# Designing a minibinder for KpsF/GutQ

The target is KpsF/GutQ from Gammaproteobacteria.

Target sequence: MPPASSTTAALVMGDALAVALLDARGFTAEDFAFSHPGGALGRRLLLKVENVMHSGESLPSVQRGTLLRDALLEMTRKGLGMTAIVEADGTLAGIFTDGDLRRTLDRPVDIRQTIIDEVMTLHGKTAHAEMLAAEALKIMEDNKISALVVVDQNDRPVGAFNLQDLLRAGVM

Starting binder: MSEELRKEIRRRLREFLEENGDASAYVMLRHLQSMYRRFPGISKKSFLKIFWEVVNEFDEEEEEEEESQ

In silico complex, binder last:
Amino acid sequence: MPPASSTTAALVMGDALAVALLDARGFTAEDFAFSHPGGALGRRLLLKVENVMHSGESLPSVQRGTLLRDALLEMTRKGLGMTAIVEADGTLAGIFTDGDLRRTLDRPVDIRQTIIDEVMTLHGKTAHAEMLAAEALKIMEDNKISALVVVDQNDRPVGAFNLQDLLRAGVM
Amino acid sequence: MSEELRKEIRRRLREFLEENGDASAYVMLRHLQSMYRRFPGISKKSFLKIFWEVVNEFDEEEEEEEESQ
């Protein structure tokens, strides 16, 4: 490999910004927009969130005001270790995960009287369907989270996935 | 970009895939990111174009091998 000793001060400043942006995001779907997978290796590298997410009736979701007991039933029914919480208009209000449950149970709680709003995570990170799955995994790793809700351009949940989904797909 | 630099990048990328082709997509892309940083002066677009050419070569070789079995 040729040495990098010819880097100028101007190149170093520009490269530092470019490196910081690459470190913050990694390679993105846009970086591969013109690529067409020809086989198994290419398809594995270009897996997108939409290819691994659970959607439709498989998407765990409850509304604001839902009792914690009933949110836990939804989490069990759908089997992802999480549920989205939505507003009346269908937009995302929050997320509740097995980690959130563990933290909730660190103190006395009555699951039959507590509503999900009191214990859910607000302003959680989300993904978009066209993201690379690897891009989404970087978000999860950097923020130490185990599941993501996938939202559309109107902030409405369209899917969800967890680390097991990424492991099964060969992303991680 | 000079033809010599292009050949060196291709050589390194082929080696990379031979050594890491069974790794997860995340691991491969993270290592690729690290490799890209070692070639100052090449654009991300040009580097990834070369990488994709090599990926397609590996996939074509795999398909040919499977068809001959």

Every structure and outcome here is computed, so each verdict comes from a prediction and not from an experiment.

## Helix 2 and the far end of helix 3

Problem: The starting binder is the first template, the best design so far. How does it respond to L29A+L32M, both in helix 2?

Solution: The result is a large predicted loss. Binder L29 rests against target F32 and L45, whereas alanine only grazes its neighbors. Binder M32 keeps leucine's contact with target F27 and also reaches target F32. A gap left at position 29 is a plausible cause, but the two mutations cannot be judged separately here.

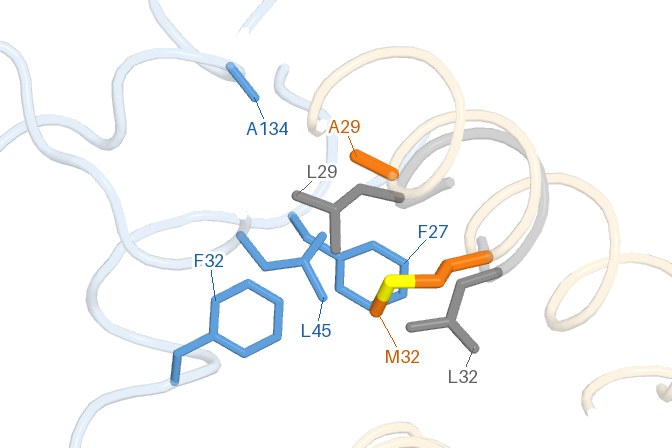
L29A+L32M near target F27, F32, L45 and A134, with old side chains in gray, new ones in orange and target residues in blue. These views use one predicted model apiece and draw its polar contacts as dashes; a bond that most other predictions lack is treated as absent in the text.

Problem: What does F58L+D59N, in helix 3, do to the template?

Solution: Computed binding goes down sharply. Binder D59 hydrogen-bonds to the backbone of target G39, A40, L41 and G42, where a helix begins. Exposed backbone NH groups at such a site suit a negative carboxylate, and neutral N59 bonds only to target G38. Binder F58 merely brushes target L41, so D59N is the likelier cause, though it is not tested alone.

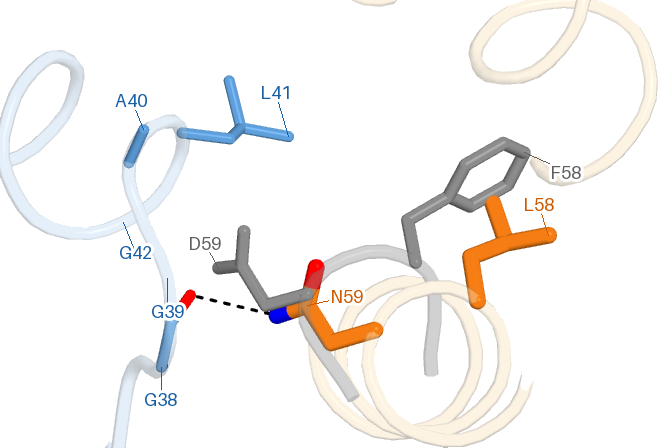
F58L+D59N beside target G38, G39, A40, L41 and G42.

Problem: How does Q33M, in helix 2, fare?

Solution: This design is less likely to bind, by the model. Binder Q33 lies against target L22 and F27 and hydrogen-bonds to the L22 backbone. Methionine touches target G26 and F27 but cannot donate that bond, and binder Y36 also loses hold of target L22. The polar tip of glutamine seems to help seat this part of the helix.

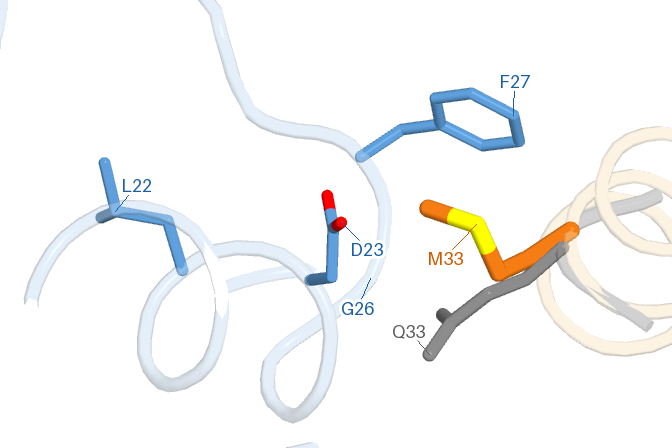
Q33M with target L22, D23, G26 and F27.

## Helix 2 and the loop leading into it

Problem: What happens with S24G, in the loop just before helix 2?

Solution: Computed binding is essentially unchanged, and the template stays. Binder S24 hydrogen-bonds to the backbone of target V171 and touches M172. Glycine gives up most of that contact, while binder Y26 newly packs against target V171. The serine side chain appears dispensable.

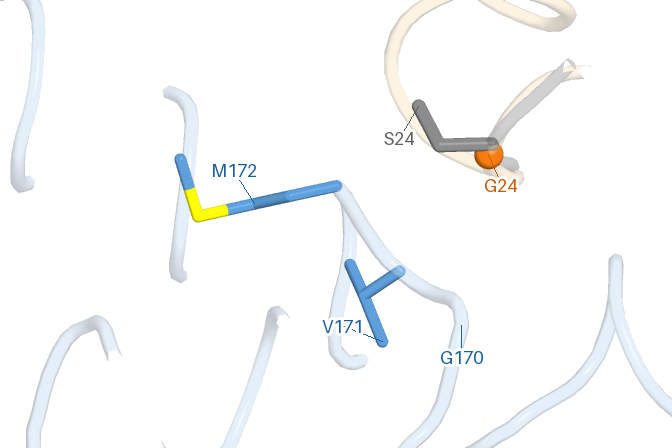
S24G next to target G170, V171 and M172.

Problem: What is the effect of L32N, in helix 2?

Solution: It is computed to be strongly unfavorable. Asparagine still touches target F27, as leucine does, so the contacts alone explain little. The likely difference is chemical: a polar amide is costly to shield from water and makes a poorer partner for this aromatic ring. New hydrogen bonds from binder Q33 and R37 to the backbone of target D23 do not make up for it.

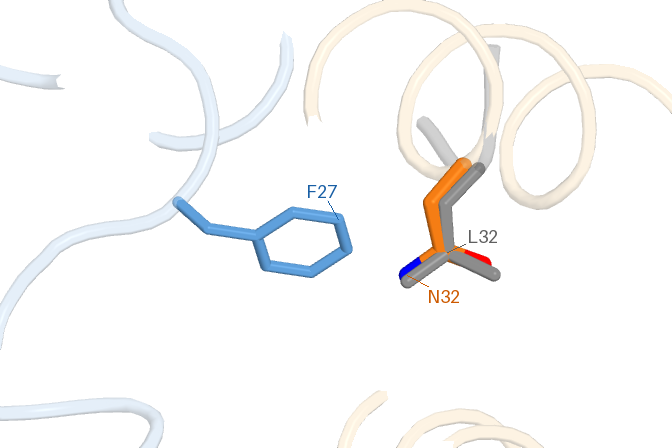
L32N against target F27.

Problem: How does the template take R37Y+N56A, one mutation each in helices 2 and 3?

Solution: The design is far less likely to bind, by the model. Binder R37 forms a salt bridge with target D23. Tyrosine drops that bridge and leans on target L22, which binder Y36 no longer contacts. Alanine at 56 loses asparagine's light contact with target H36 and G38. The missing charge pair may matter, but either mutation could contribute.

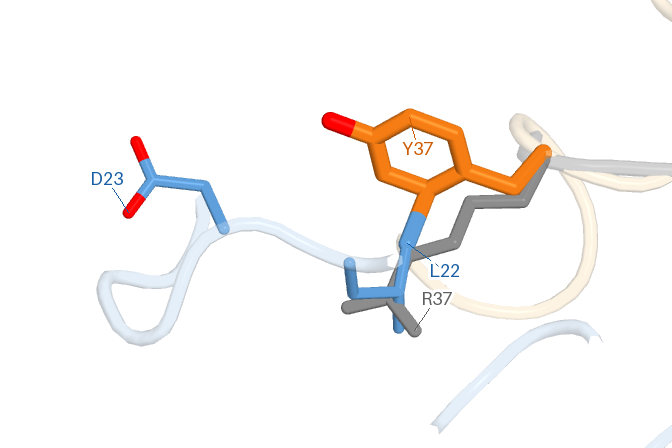
R37Y near target L22 and D23, with the old binder laid onto the new pose.

Problem: What about Y26F+R37Y, both in helix 2?

Solution: This is a predicted loss. Binder F26 keeps tyrosine's packing on target A134, L137, K138 and E141, but lacks the hydroxyl that bonds to E141. Binder Y37 hardly reaches target D23, so the salt bridge goes too. Both designs containing R37Y fall behind, which casts suspicion on it without isolating it.

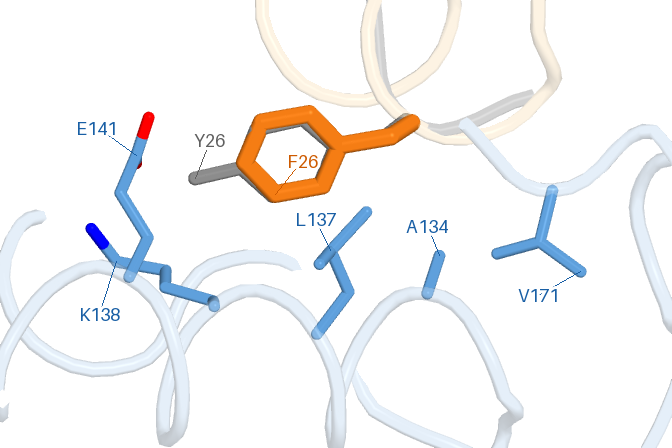
Y26F among target A134, L137, K138, E141 and V171.

## Around target F27, F32 and L45

Problem: What comes of S24G+L48I, which pairs the loop mutation with one in helix 3?

Solution: Computed binding goes up, and this design becomes the template. Binder I48 meets the same target residues as leucine: F27, D31 and F32. Elsewhere, binder F51 gains contact with target F32, binder Y26 with target V171, and binder R30 forms a salt bridge with target E141. Since S24G alone is neutral, L48I is the likelier source of the gain, perhaps because its different branching lets helix 3 settle more snugly.

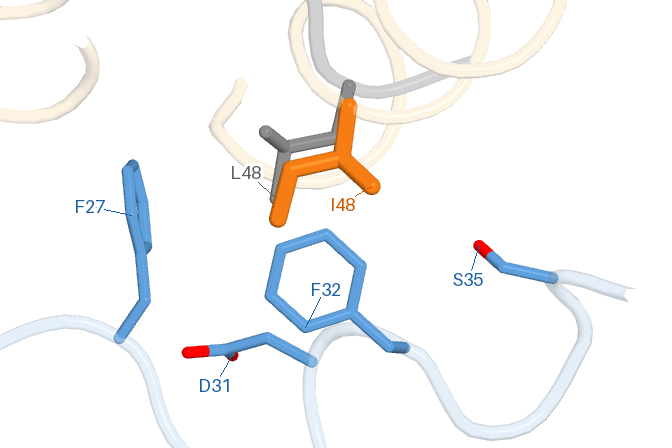
L48I with target F27, D31, F32 and S35.

Problem: How does W52F, in helix 3, compare with the new template?

Solution: The mutation is computed to be unfavorable. Binder W52 spreads over target F32, S35, H36, P37, G42, L45 and L46, and hydrogen-bonds to the H36 backbone. Phenylalanine is smaller and has no ring NH, so it loses that bond and the packing on H36 and L45. Binder N56 picks up a bond to the same backbone, apparently without replacing what tryptophan offers.

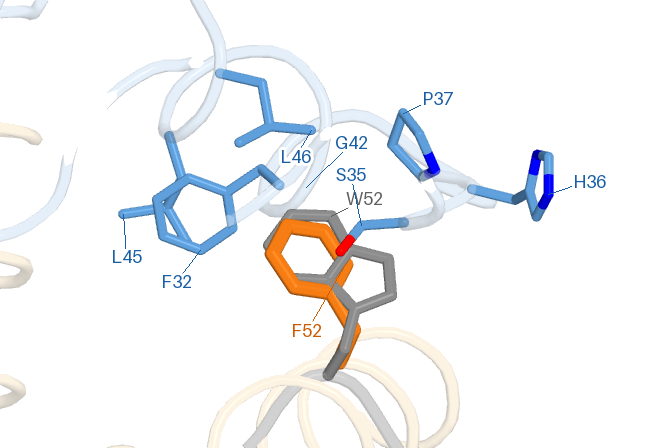
W52F amid target F32, S35, H36, P37, G42, L45 and L46.

Problem: What does L29F, in helix 2, do?

Solution: It brings a predicted gain and joins S24G and L48I in the template. Binder F29 keeps leucine's contacts with target F32 and L45 and extends to F27, L132 and A134. The ring probably fills a hydrophobic pocket that leucine only partly occupies, consistent with the earlier loss when alanine sits here. The gain comes even though binder R30 loses its salt bridge with target E141.

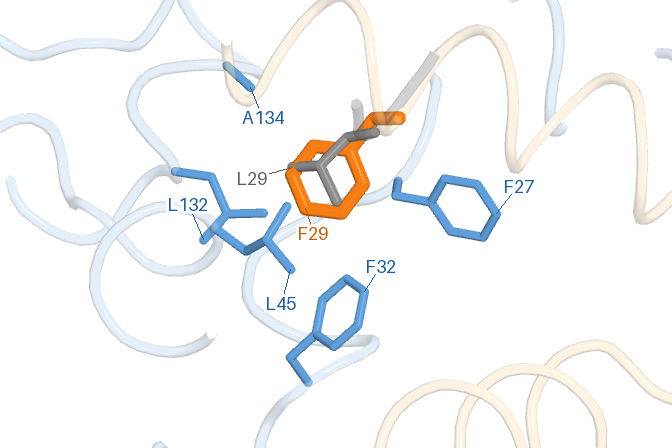
L29F among target F27, F32, L45, L132 and A134.

Problem: How does K45R+W52F, both in helix 3, fare on this template?

Solution: Computed binding drops steeply. Binder K45 has no lasting target contact, and arginine only skims target F34. Binder F52 again lacks the hydrogen bond to target H36, and this time loses packing on H36, P37 and G42. W52F is already unfavorable alone, but the larger drop could reflect K45R or the changed template.

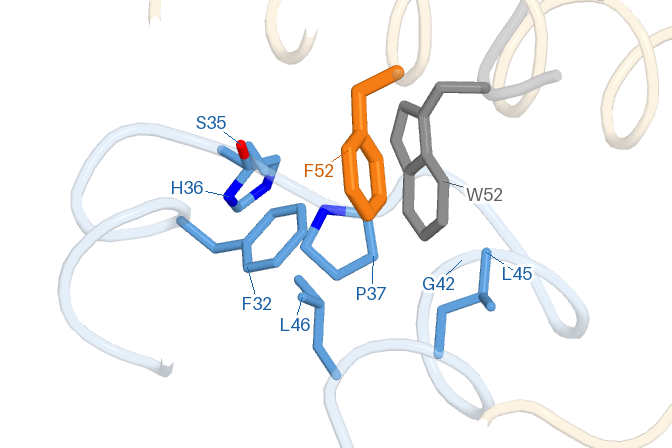
W52F with target F32, S35, H36, P37, G42, L45 and L46.

## Along the two contact helices

Problem: What is the effect of A25S, at the start of helix 2?

Solution: The model sees no real difference, and the template keeps alanine. Both residues touch target L45 and make backbone-to-backbone hydrogen bonds with target G170 and V171. Those bonds need no particular side chain, and serine seems small enough to leave them undisturbed.

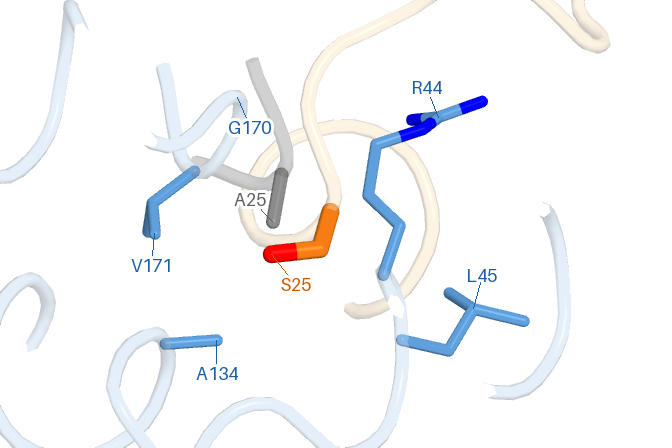
A25S near target R44, L45, A134, G170 and V171.

Problem: What happens with L32A, in helix 2?

Solution: A large predicted loss follows. Alanine scarcely reaches target F27, which binder L32 packs against. Binder Q33 also loses its hydrogen bond to target L22, and binder Y36 its packing there. Taken with L32N, this suggests that position 32 needs both bulk and a nonpolar surface.

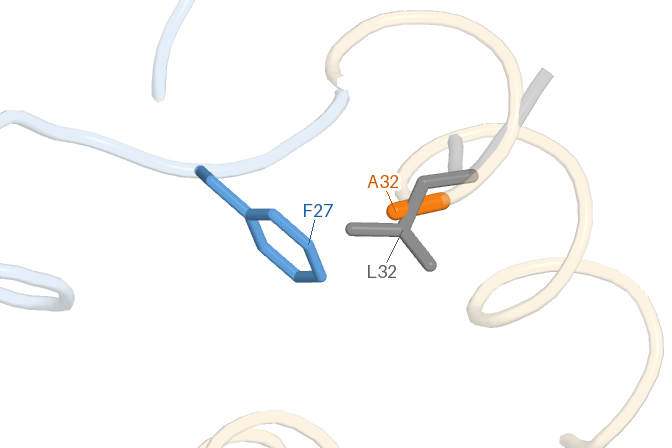
L32A facing target F27.

Problem: How does the template respond to A25D?

Solution: Binding is computed to be much less likely. The model cannot place this binder reliably, so there are no new contacts to read. Binder A25 sits against target L45, beside the backbone bonds to G170 and V171. One inference is that a site accepting alanine or serine cannot accommodate a larger, charged group.

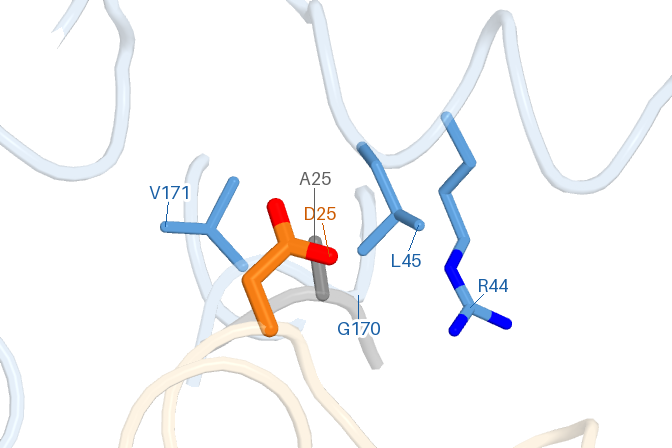
A25D with target R44, L45, G170 and V171.

Problem: What does F29Y+I48V do, with one mutation in each contact helix?

Solution: Predicted binding stays about level, so the template is retained. Binder Y29 keeps all of phenylalanine's partners and adds a hydrogen bond to the backbone of target L45. Binder V48 still meets target F27, D31 and F32, while binder W52 loses contact with target P37. Both mutations may be neutral, or their effects may cancel.

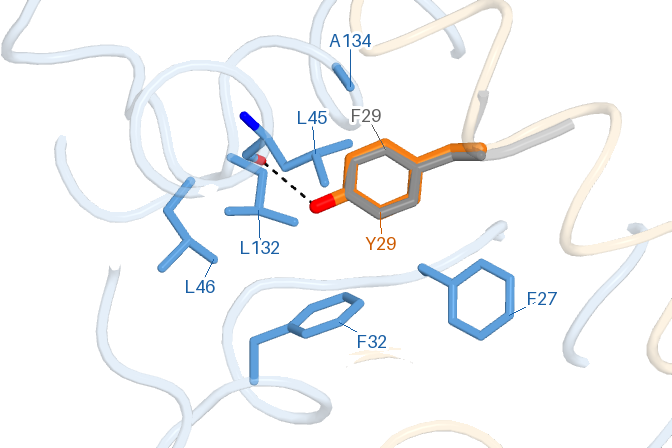
F29Y among target F27, F32, L45, L46, L132 and A134.

Problem: What comes of G41Y+D59Q, in the loop before helix 3 and in that helix?

Solution: The pair is computed to be highly unfavorable. Binder position 41 makes no stable target contact with either residue, though replacing a loop glycine could strain the fold. Binder Q59 bonds to the backbone of target G38, A40 and L41 but loses aspartate's bonds to G39 and G42. As with D59N, a neutral amide seems a poor substitute for the carboxylate, although neither replacement is tested alone.

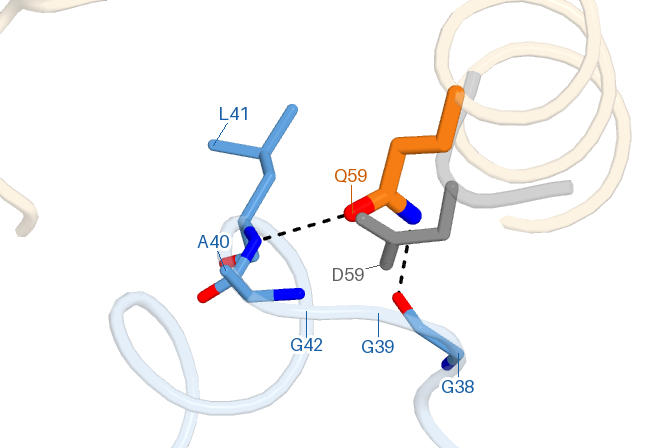
D59Q beside target G38, G39, A40, L41 and G42.

## What the target wants

The best design carries S24G+L29F+L48I. It is far more likely to bind than the starting binder, by the model, and its interface is predicted with confidence.

Final binder: MSEELRKEIRRRLREFLEENGDAGAYVMFRHLQSMYRRFPGISKKSFIKIFWEVVNEFDEEEEEEEESQ

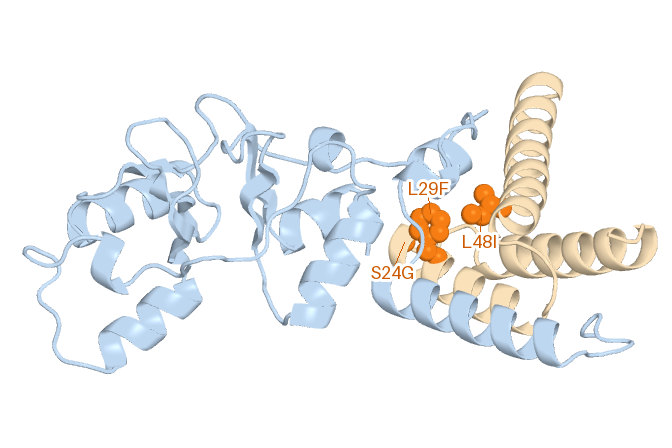
The whole final complex, with the target in pale blue, the binder in pale orange and side chains that differ from the start as orange spheres.

The predictions favor a well-filled hydrophobic center over target F27, F32 and L45. On the binder, that means an aromatic ring at 29, leucine at 32 and a branched nonpolar residue at 48, with isoleucine in the best design. Tryptophan at 52 supplies both broad packing and a hydrogen bond to target H36.

Around this center, they favor glutamine at binder position 33 for the backbone of target L22, and a small uncharged residue at 25, beside target G170 and V171. Position 24 can do without a side chain. Evidence from paired mutations, which is less direct, supports keeping binder D59 at the target's G39 to G42 backbone, binder R37 opposite target D23, and binder Y26 beside target E141.

The predictions argue against a small or polar residue at binder position 32, aspartate at 25, methionine at 33, phenylalanine at 52 and, more tentatively, alanine at 29 or a neutral amide at 59.